Side-chain substitutions in a minibinder against a DUF2240 family protein

The target was a DUF2240 family protein, or one domain of it: MDLRRTVAAPFRQRGVEELGESEFVAAIAMDRRWYSPAQAKRLLDVADGEGLIDRSDDAVAPTFDVGETSIPEEFSPGEDLLRDRSAFERVLDVLTDAGHEKREAVAGINQLQSDLGVTIEAAAVVYARRQGEPVTDVAERARSELAADE

The starting design was a 93-residue minibinder: NNGGELTEEEREERENLIYLAAMLARSMYRVMGGRGSPEELSRAFLRIVNAGEIEDEEVIERALRKFLEIIGIRDERSYMRFRRILLRLMREQ

Folding the sequences together gives this model.
Amino acid sequence: MDLRRTVAAPFRQRGVEELGESEFVAAIAMDRRWYSPAQAKRLLDVADGEGLIDRSDDAVAPTFDVGETSIPEEFSPGEDLLRDRSAFERVLDVLTDAGHEKREAVAGINQLQSDLGVTIEAAAVVYARRQGEPVTDVAERARSELAADE
Amino acid sequence: NNGGELTEEEREERENLIYLAAMLARSMYRVMGGRGSPEELSRAFLRIVNAGEIEDEEVIERALRKFLEIIGIRDERSYMRFRRILLRLMREQ
Repeated sequence: MDLRRTVAAPFRQRGVEELGESEFVAAIAMDRRWYSPAQAKRLLDVADGEGLIDRSDDAVAPTFDVGETSIPEEFSPGEDLLRDRSAFERVLDVLTDAGHEKREAVAGINQLQSDLGVTIEAAAVVYARRQGEPVTDVAERARSELAADE
Repeated sequence: NNGGELTEEEREERENLIYLAAMLARSMYRVMGGRGSPEELSRAFLRIVNAGEIEDEEVIERALRKFLEIIGIRDERSYMRFRRILLRLMREQ
């Protein structure tokens, strides 16, 4: 949901169904100041990989109905959004490979996110640890990212 | 392997847990709006550690230091203040 909201905002703000990549980046980084320009470009890559946008030449268009996307007035995405999708998918793969039902795991992770007040990635890790599953890959990635951070 | 020296594998797992706990705490801190008193942050940090079932006190203390460094608190005096609060809270639970 937060990724859809973040992607939808520039299109709704300008009332258009298509933006140039530079215009999208400017809307996120300059107008809204949610992310740096580099992070906004990363957002495009993440959204593309998730099938939320179509990229053609220099144009970006959403693949979903941005008019039906709820964006609360206080909404602001976190930097974890750009990283959480990969870690979340990795944790979910660990859970499903171990035999956990996907819908139940997602529901449990969402509940933990609400209960703990953390990002979806963080909640997924807590959930997997509570289920007795190893989160070694996620821990190693977190360690590597912290060492490279800055 | 509680009675002796840690194997290299156990040592690596502890390092991974330290960074994982610090990342979870950073996530919590952002949701809190990037603020909180030392007492509030220490309580929230302990909630994260308990939720993650991280029980090794050395891991917890090192994770606290890493978390504080991540949010810009690098001086030893501040770390020791947070550590004293954290240790008190752990005794009380």

The site was mostly helical, with a nonpolar surface formed by target residues L116, V118, A122, V125, V126, A139, A142 and L146, bordered by the charged R129, R130, R143 and D149. Binder helix 1 lay along this surface, while the end of helix 2 and the following loop met L116, R129 and R130. Throughout, residues numbered above 100 belong to the target and the rest to the binder.

All structures and binding effects described here were predicted rather than measured. Each step modified the incumbent, the best design so far, and only an improvement replaced it.

In step 1, N16A did essentially nothing to predicted binding. N16 had rested against target A139 and hydrogen-bonded to R143, whereas alanine met V135 and T136. Other contacts formed as those with L146 disappeared, so gains may have offset losses. The starting design remained the incumbent.

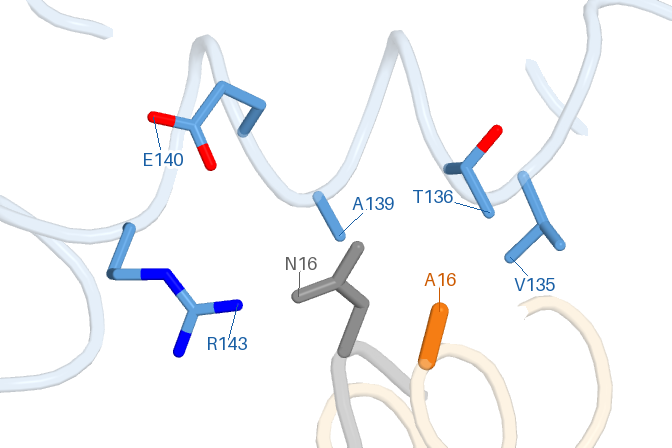
N16A beside target V135, T136, A139, E140 and R143, with the old side chain gray, the new one orange and target residues blue. Here and below, any dashes link polar atoms that lie close in one sampled model; the text counts only contacts that most of the models share.

Once L24Y was introduced in step 2, the modelled interaction weakened. L24 had fitted against target A122 and V126, and the variant could not be placed reliably. Tyrosine was probably too large or too polar for this patch, and leucine stayed.

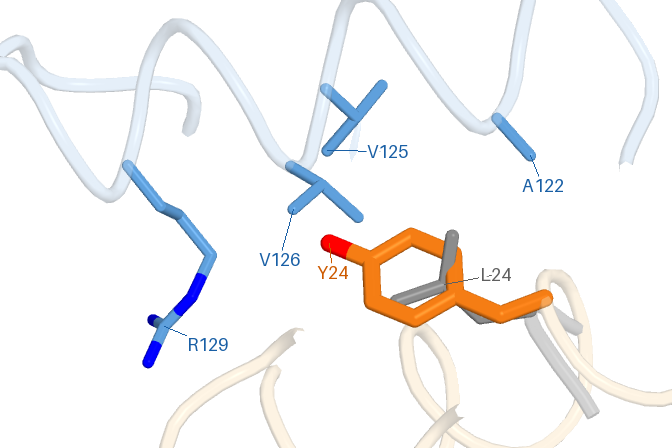
L24Y with target A122, V125, V126 and R129.

Under R26K/A51L, in step 3, interaction was predicted to be disfavoured. R26 had formed a salt bridge with target D149, while A51 lay against L116 and hydrogen-bonded through its backbone to R130. Leucine may have crowded that close approach, but there was no dependable model of the complex, and neither substitution was tested alone. Both were dropped.

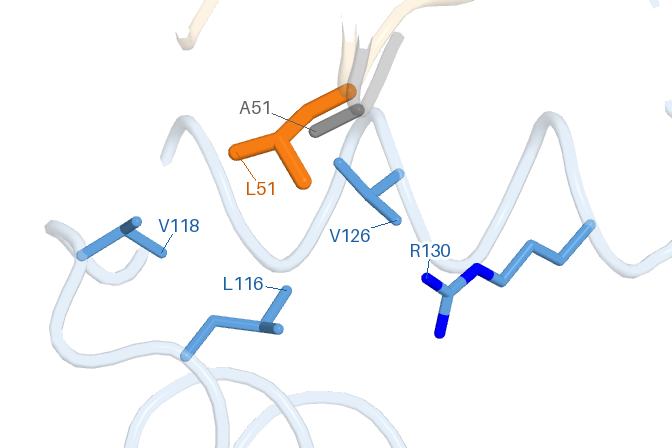
A51L with target L116, V118, V126 and R130.

In step 4, the calculation for R26W/E53F suggested better binding, and this variant became the incumbent. W26 gave up the salt bridge to target D149 and found no lasting partner. F53, like the glutamate before it, lay against R130 and made a backbone hydrogen bond to R129. An aromatic ring can sit favourably against arginine, but this step alone could not assign the credit.

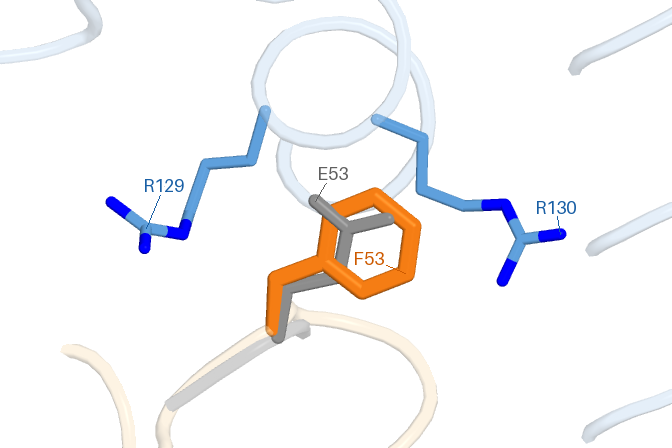
E53F with target R129 and R130.

N16I/R30H, in step 5, was predicted to be a large setback and was discarded. In the incumbent, N16 contacted target A139 and E140 and hydrogen-bonded to R143, while R30 only grazed T119. The variant had no trustworthy placement. Since alanine had been tolerated at position 16, the missing hydrogen bond seemed a less likely cause than isoleucine's branched bulk or the histidine.

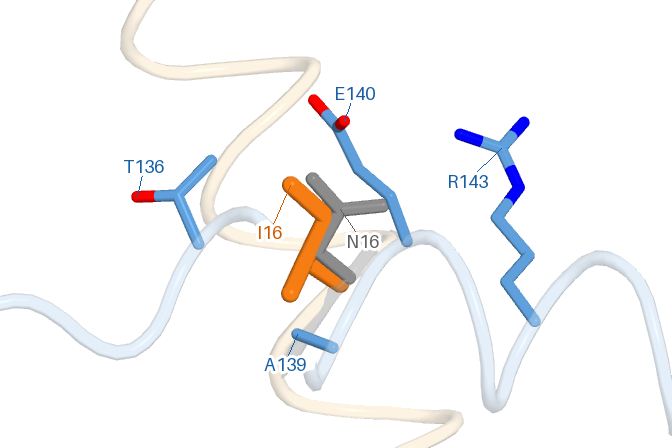
N16I laid onto the earlier design's pose, with target T136, A139, E140 and R143.

In step 6, L24A/W26R improved predicted binding, and both substitutions were carried forward. L24 had pressed against target A122, V125 and V126, whereas alanine only brushed V118, A122 and V126. Neither tryptophan nor the restored arginine held a steady contact. Elsewhere, binder L17 and S27 gained packing against R129 and T119, while E12 and E15 lost R143. A smaller residue 24 may have let the helix settle differently, although its effect was not isolated.

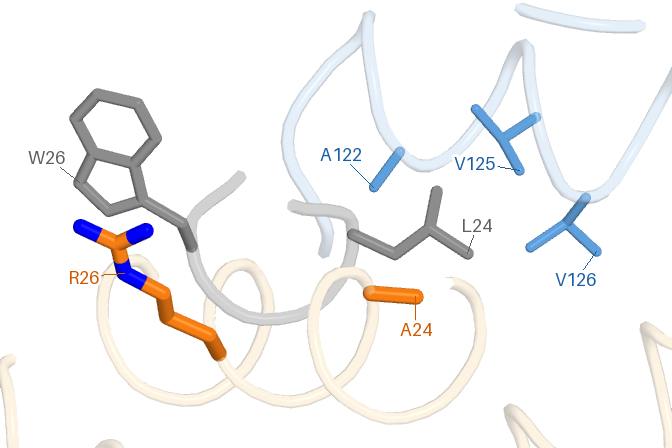
L24A/W26R with target A122, V125 and V126.

With Y19V/A24V introduced in step 7, the computed interaction persisted almost unaltered, so the incumbent stood. V19 kept tyrosine's contact with target R143 but no longer reached L146. V24 engaged A122 and V126 more fully than alanine had, and binder I48 lost V118. These changes may have cancelled out.

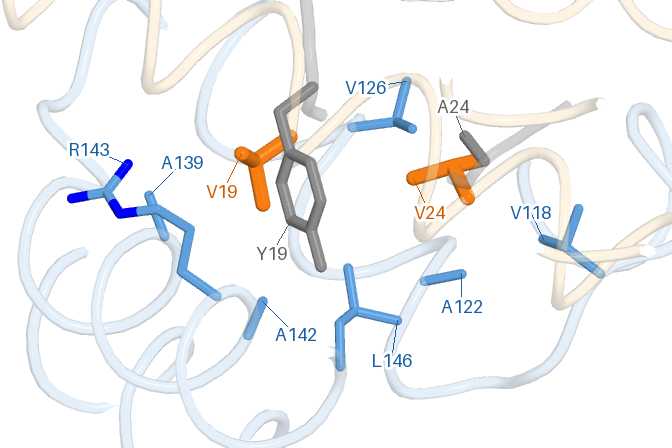
Y19V/A24V with target V118, A122, V126, A139, A142, R143 and L146.

Under E13Y/L20Y, in step 8, modelled binding was strongly disfavoured, and the pair was rejected. E13 had touched target V135, and L20 had nestled against V125 and A139. No convincing bound arrangement emerged. A bulky, hydroxyl-bearing ring plausibly fitted badly into leucine's nonpolar seat, though Y13 could also have contributed.

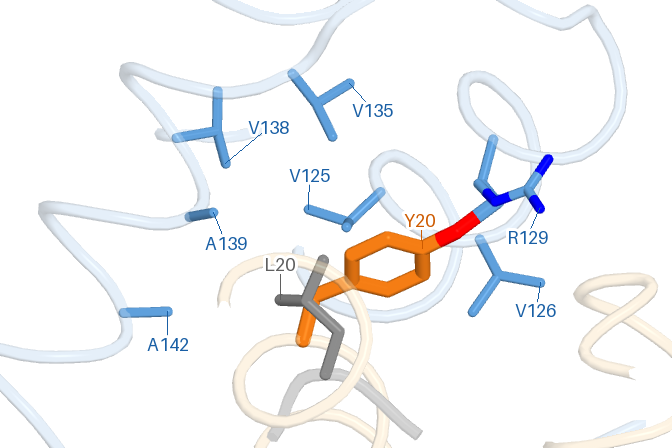
L20Y with target V125, V126, R129, V135, V138, A139 and A142.

The prediction for L17M/I48T, in step 9, suggested much poorer binding, and neither was kept. L17 had lain against target R129 and V135, and I48 against V118. Methionine is more flexible than leucine, and threonine smaller and more polar than isoleucine. Either might have loosened the packing, but the variant's position was too uncertain to tell.

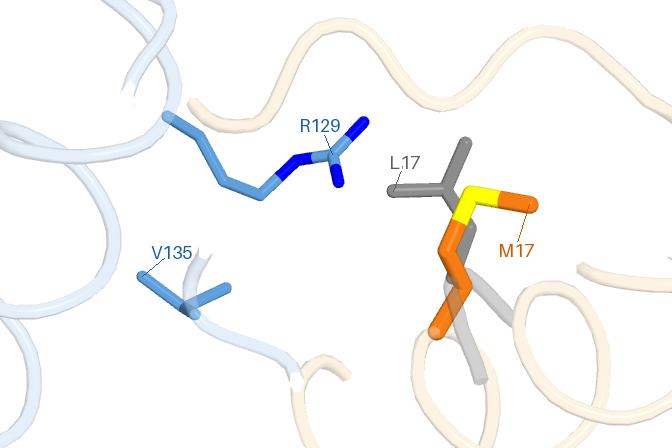
L17M with target R129 and V135.

I70S, in step 10, was computed to be an improvement and joined the incumbent. Neither the isoleucine nor the serine, on binder helix 3, held a persistent target contact at this stage. The contacts therefore did not explain the gain.

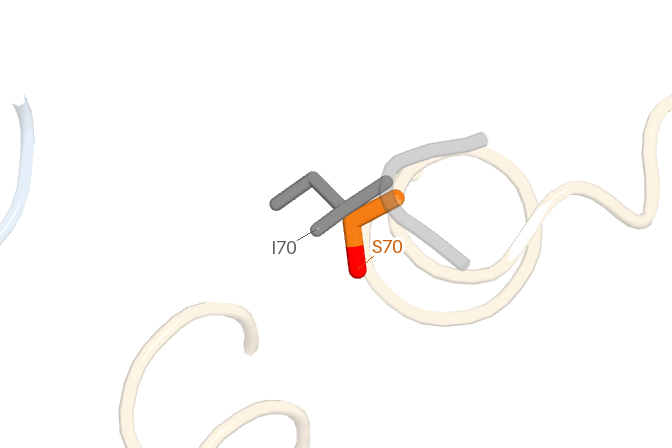
I70S, with no target residue close enough to be drawn.

In step 11, S27F/F53Y greatly reduced predicted binding and was set aside. S27 had sat against target T119 and hydrogen-bonded to its backbone, while F53 met R129 and R130. The variant could not be positioned with confidence. Phenylalanine at 27 removed the hydroxyl and added bulk beside the target loop, a plausible cause, although F53Y was not tested separately.

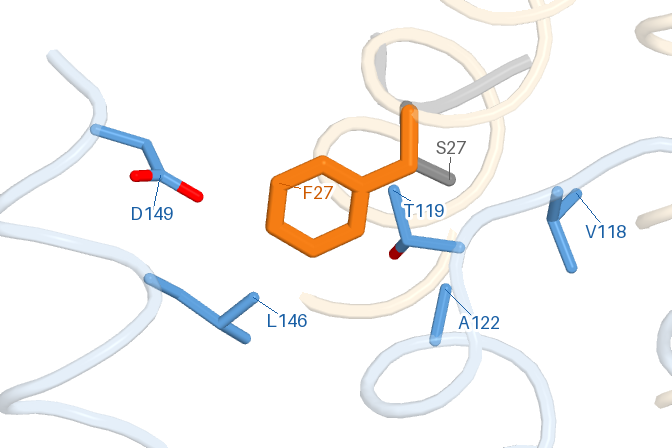
S27F laid onto the earlier design's pose, with target V118, T119, A122, L146 and D149.

Once F53E was introduced in step 12, the modelled interaction weakened sharply, so F53 stayed. Glutamate preserved both the backbone hydrogen bond to target R129 and the contact with R130, although binder I48 lost V118. This reversal isolated the value of phenylalanine. An acid might have seemed the natural partner for these arginines, but it formed no salt bridge, and the ring perhaps packed better or steadied the binder's loop.

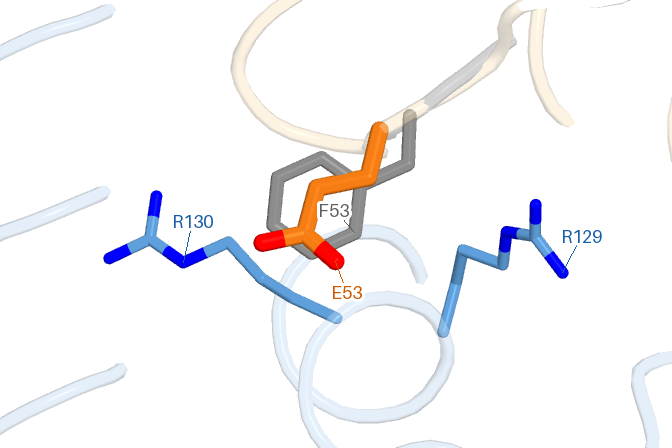
F53E with target R129 and R130.

Under R47F/N50E, in step 13, interaction was expected to be heavily disfavoured, and the incumbent was retained. On binder helix 2, R47 had only skimmed target D115 and L116, and N50 had skimmed R130. Such light contacts, with no reliable model of the variant, left the size of the loss unexplained.

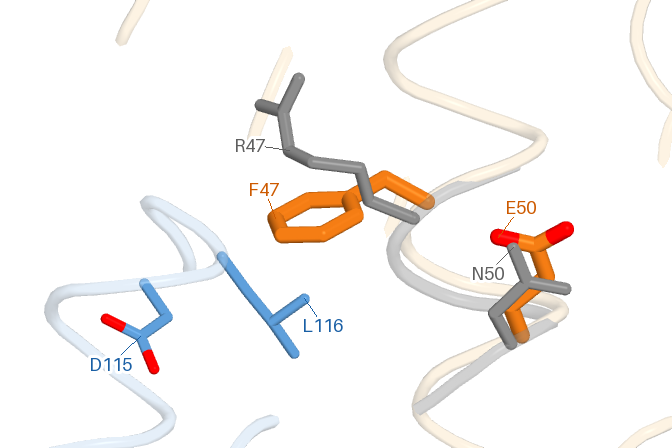
R47F/N50E with target D115 and L116.

Modelling G52F, in step 14, suggested better binding, and the variant became the incumbent. Glycine, at the end of binder helix 2, had offered only a backbone hydrogen bond to target R129. Phenylalanine instead lay against V125, V126 and R129. The gain probably came from covering nonpolar surface that glycine could not reach.

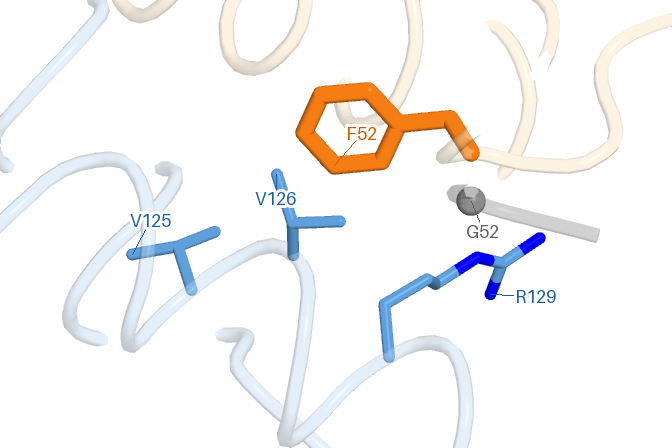
G52F with target V125, V126 and R129.

In step 15, S27N reduced predicted binding severely and was rejected. Asparagine lost serine's hydrogen bond to the target T119 backbone and made only glancing contact with G117, V118 and T119. The binder shifted, parting M23 from A122 and V125, and Y19 from L146, while bringing E12 near the like-charged E140. Polarity alone was apparently insufficient, and the result agreed with step 11 in suggesting a need for serine's short reach.

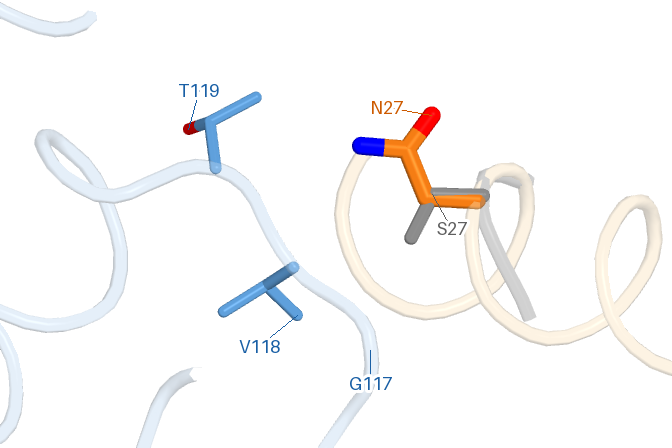
S27N, with the old binder laid onto the new pose, beside target G117, V118 and T119.

After L20D/R26V was introduced in step 16, the computed interaction became far weaker, and both were discarded. L20 had contacted target V125, V138 and A139, and R26 by now formed salt bridges with E145 and D149 and leaned on L146. In the shifted complex, V26 had no stable partner, while D20 stayed against V125 and paired with R129 and R143. The new salt bridges apparently could not repay the lost contacts and the cost of putting charge on a nonpolar surface.

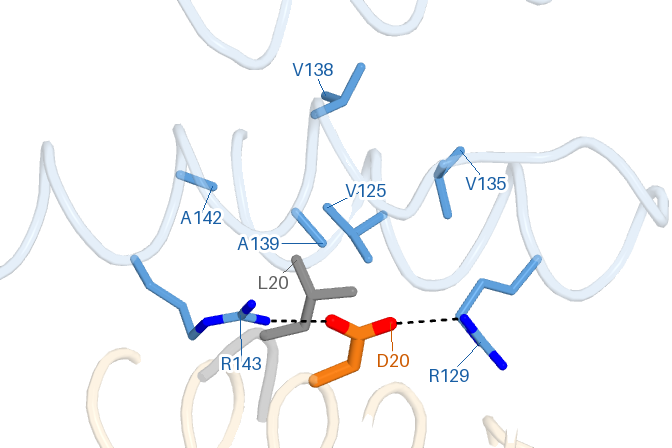
L20D with target V125, R129, V135, V138, A139, A142 and R143.

E15D/L20I, in step 17, was a predicted setback and was not adopted. Residue 15 only grazed target R143 in either form. I20 kept V125 and A139 but lost V138, and binder E12 lost its salt bridge to R143. Leucine's shape may thus have mattered as well as its hydrophobicity, although aspartate, a poor helix former, could have shared the blame.

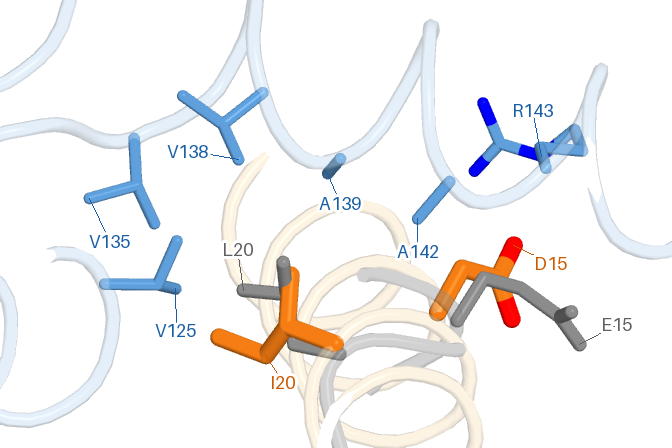
E15D/L20I with target V125, V135, V138, A139, A142 and R143.

The best design overall was the incumbent from step 14. It carried L24A/G52F/E53F/I70S, with R26 restored, and was predicted to bind far better than the start, through a confidently modelled interface.

Its sequence was: NNGGELTEEEREERENLIYLAAMAARSMYRVMGGRGSPEELSRAFLRIVNAFFIEDEEVIERALRKFLESIGIRDERSYMRFRRILLRLMREQ

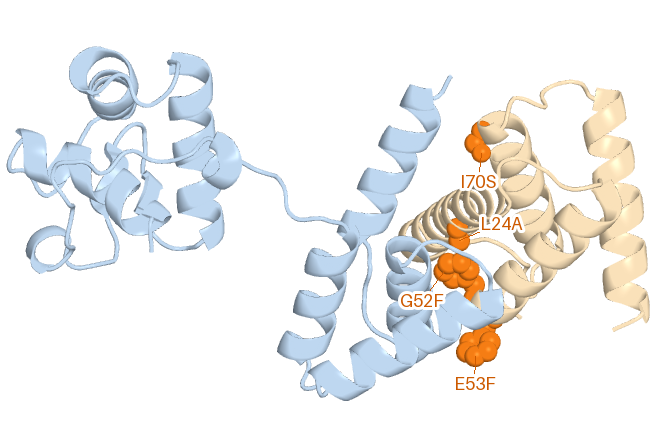
The whole final complex, with the target pale blue, the binder pale orange and the side chains that differ from the start as orange spheres.

Against this target, the predictions favoured a nonpolar face on binder helix 1, with L20 and M23 covering target A122, V125, V138, A139 and A142, flanked by Y19 at L146 and V31 at V118. Polar partners surrounded it: a compact S27 bonded to the T119 backbone, and E12, E13 and R26 paired with R143, R129 and E145/D149, respectively. On helix 2 and the adjoining loop, I48 and A51 covered V118 and L116. Single substitutions gave the clearest support to phenylalanine at 52 and 53 and serine at 27 and, for unexplained reasons, 70.

The predictions disfavoured tyrosine at binder position 24, where alanine and valine were accommodated, as well as larger residues at 27 and glutamate at 53. Paired substitutions argued more tentatively against replacing L20, enlarging A51 or making I48 polar. Above all, they favoured nonpolar side chains sized to the available space over acids added near the target's arginines.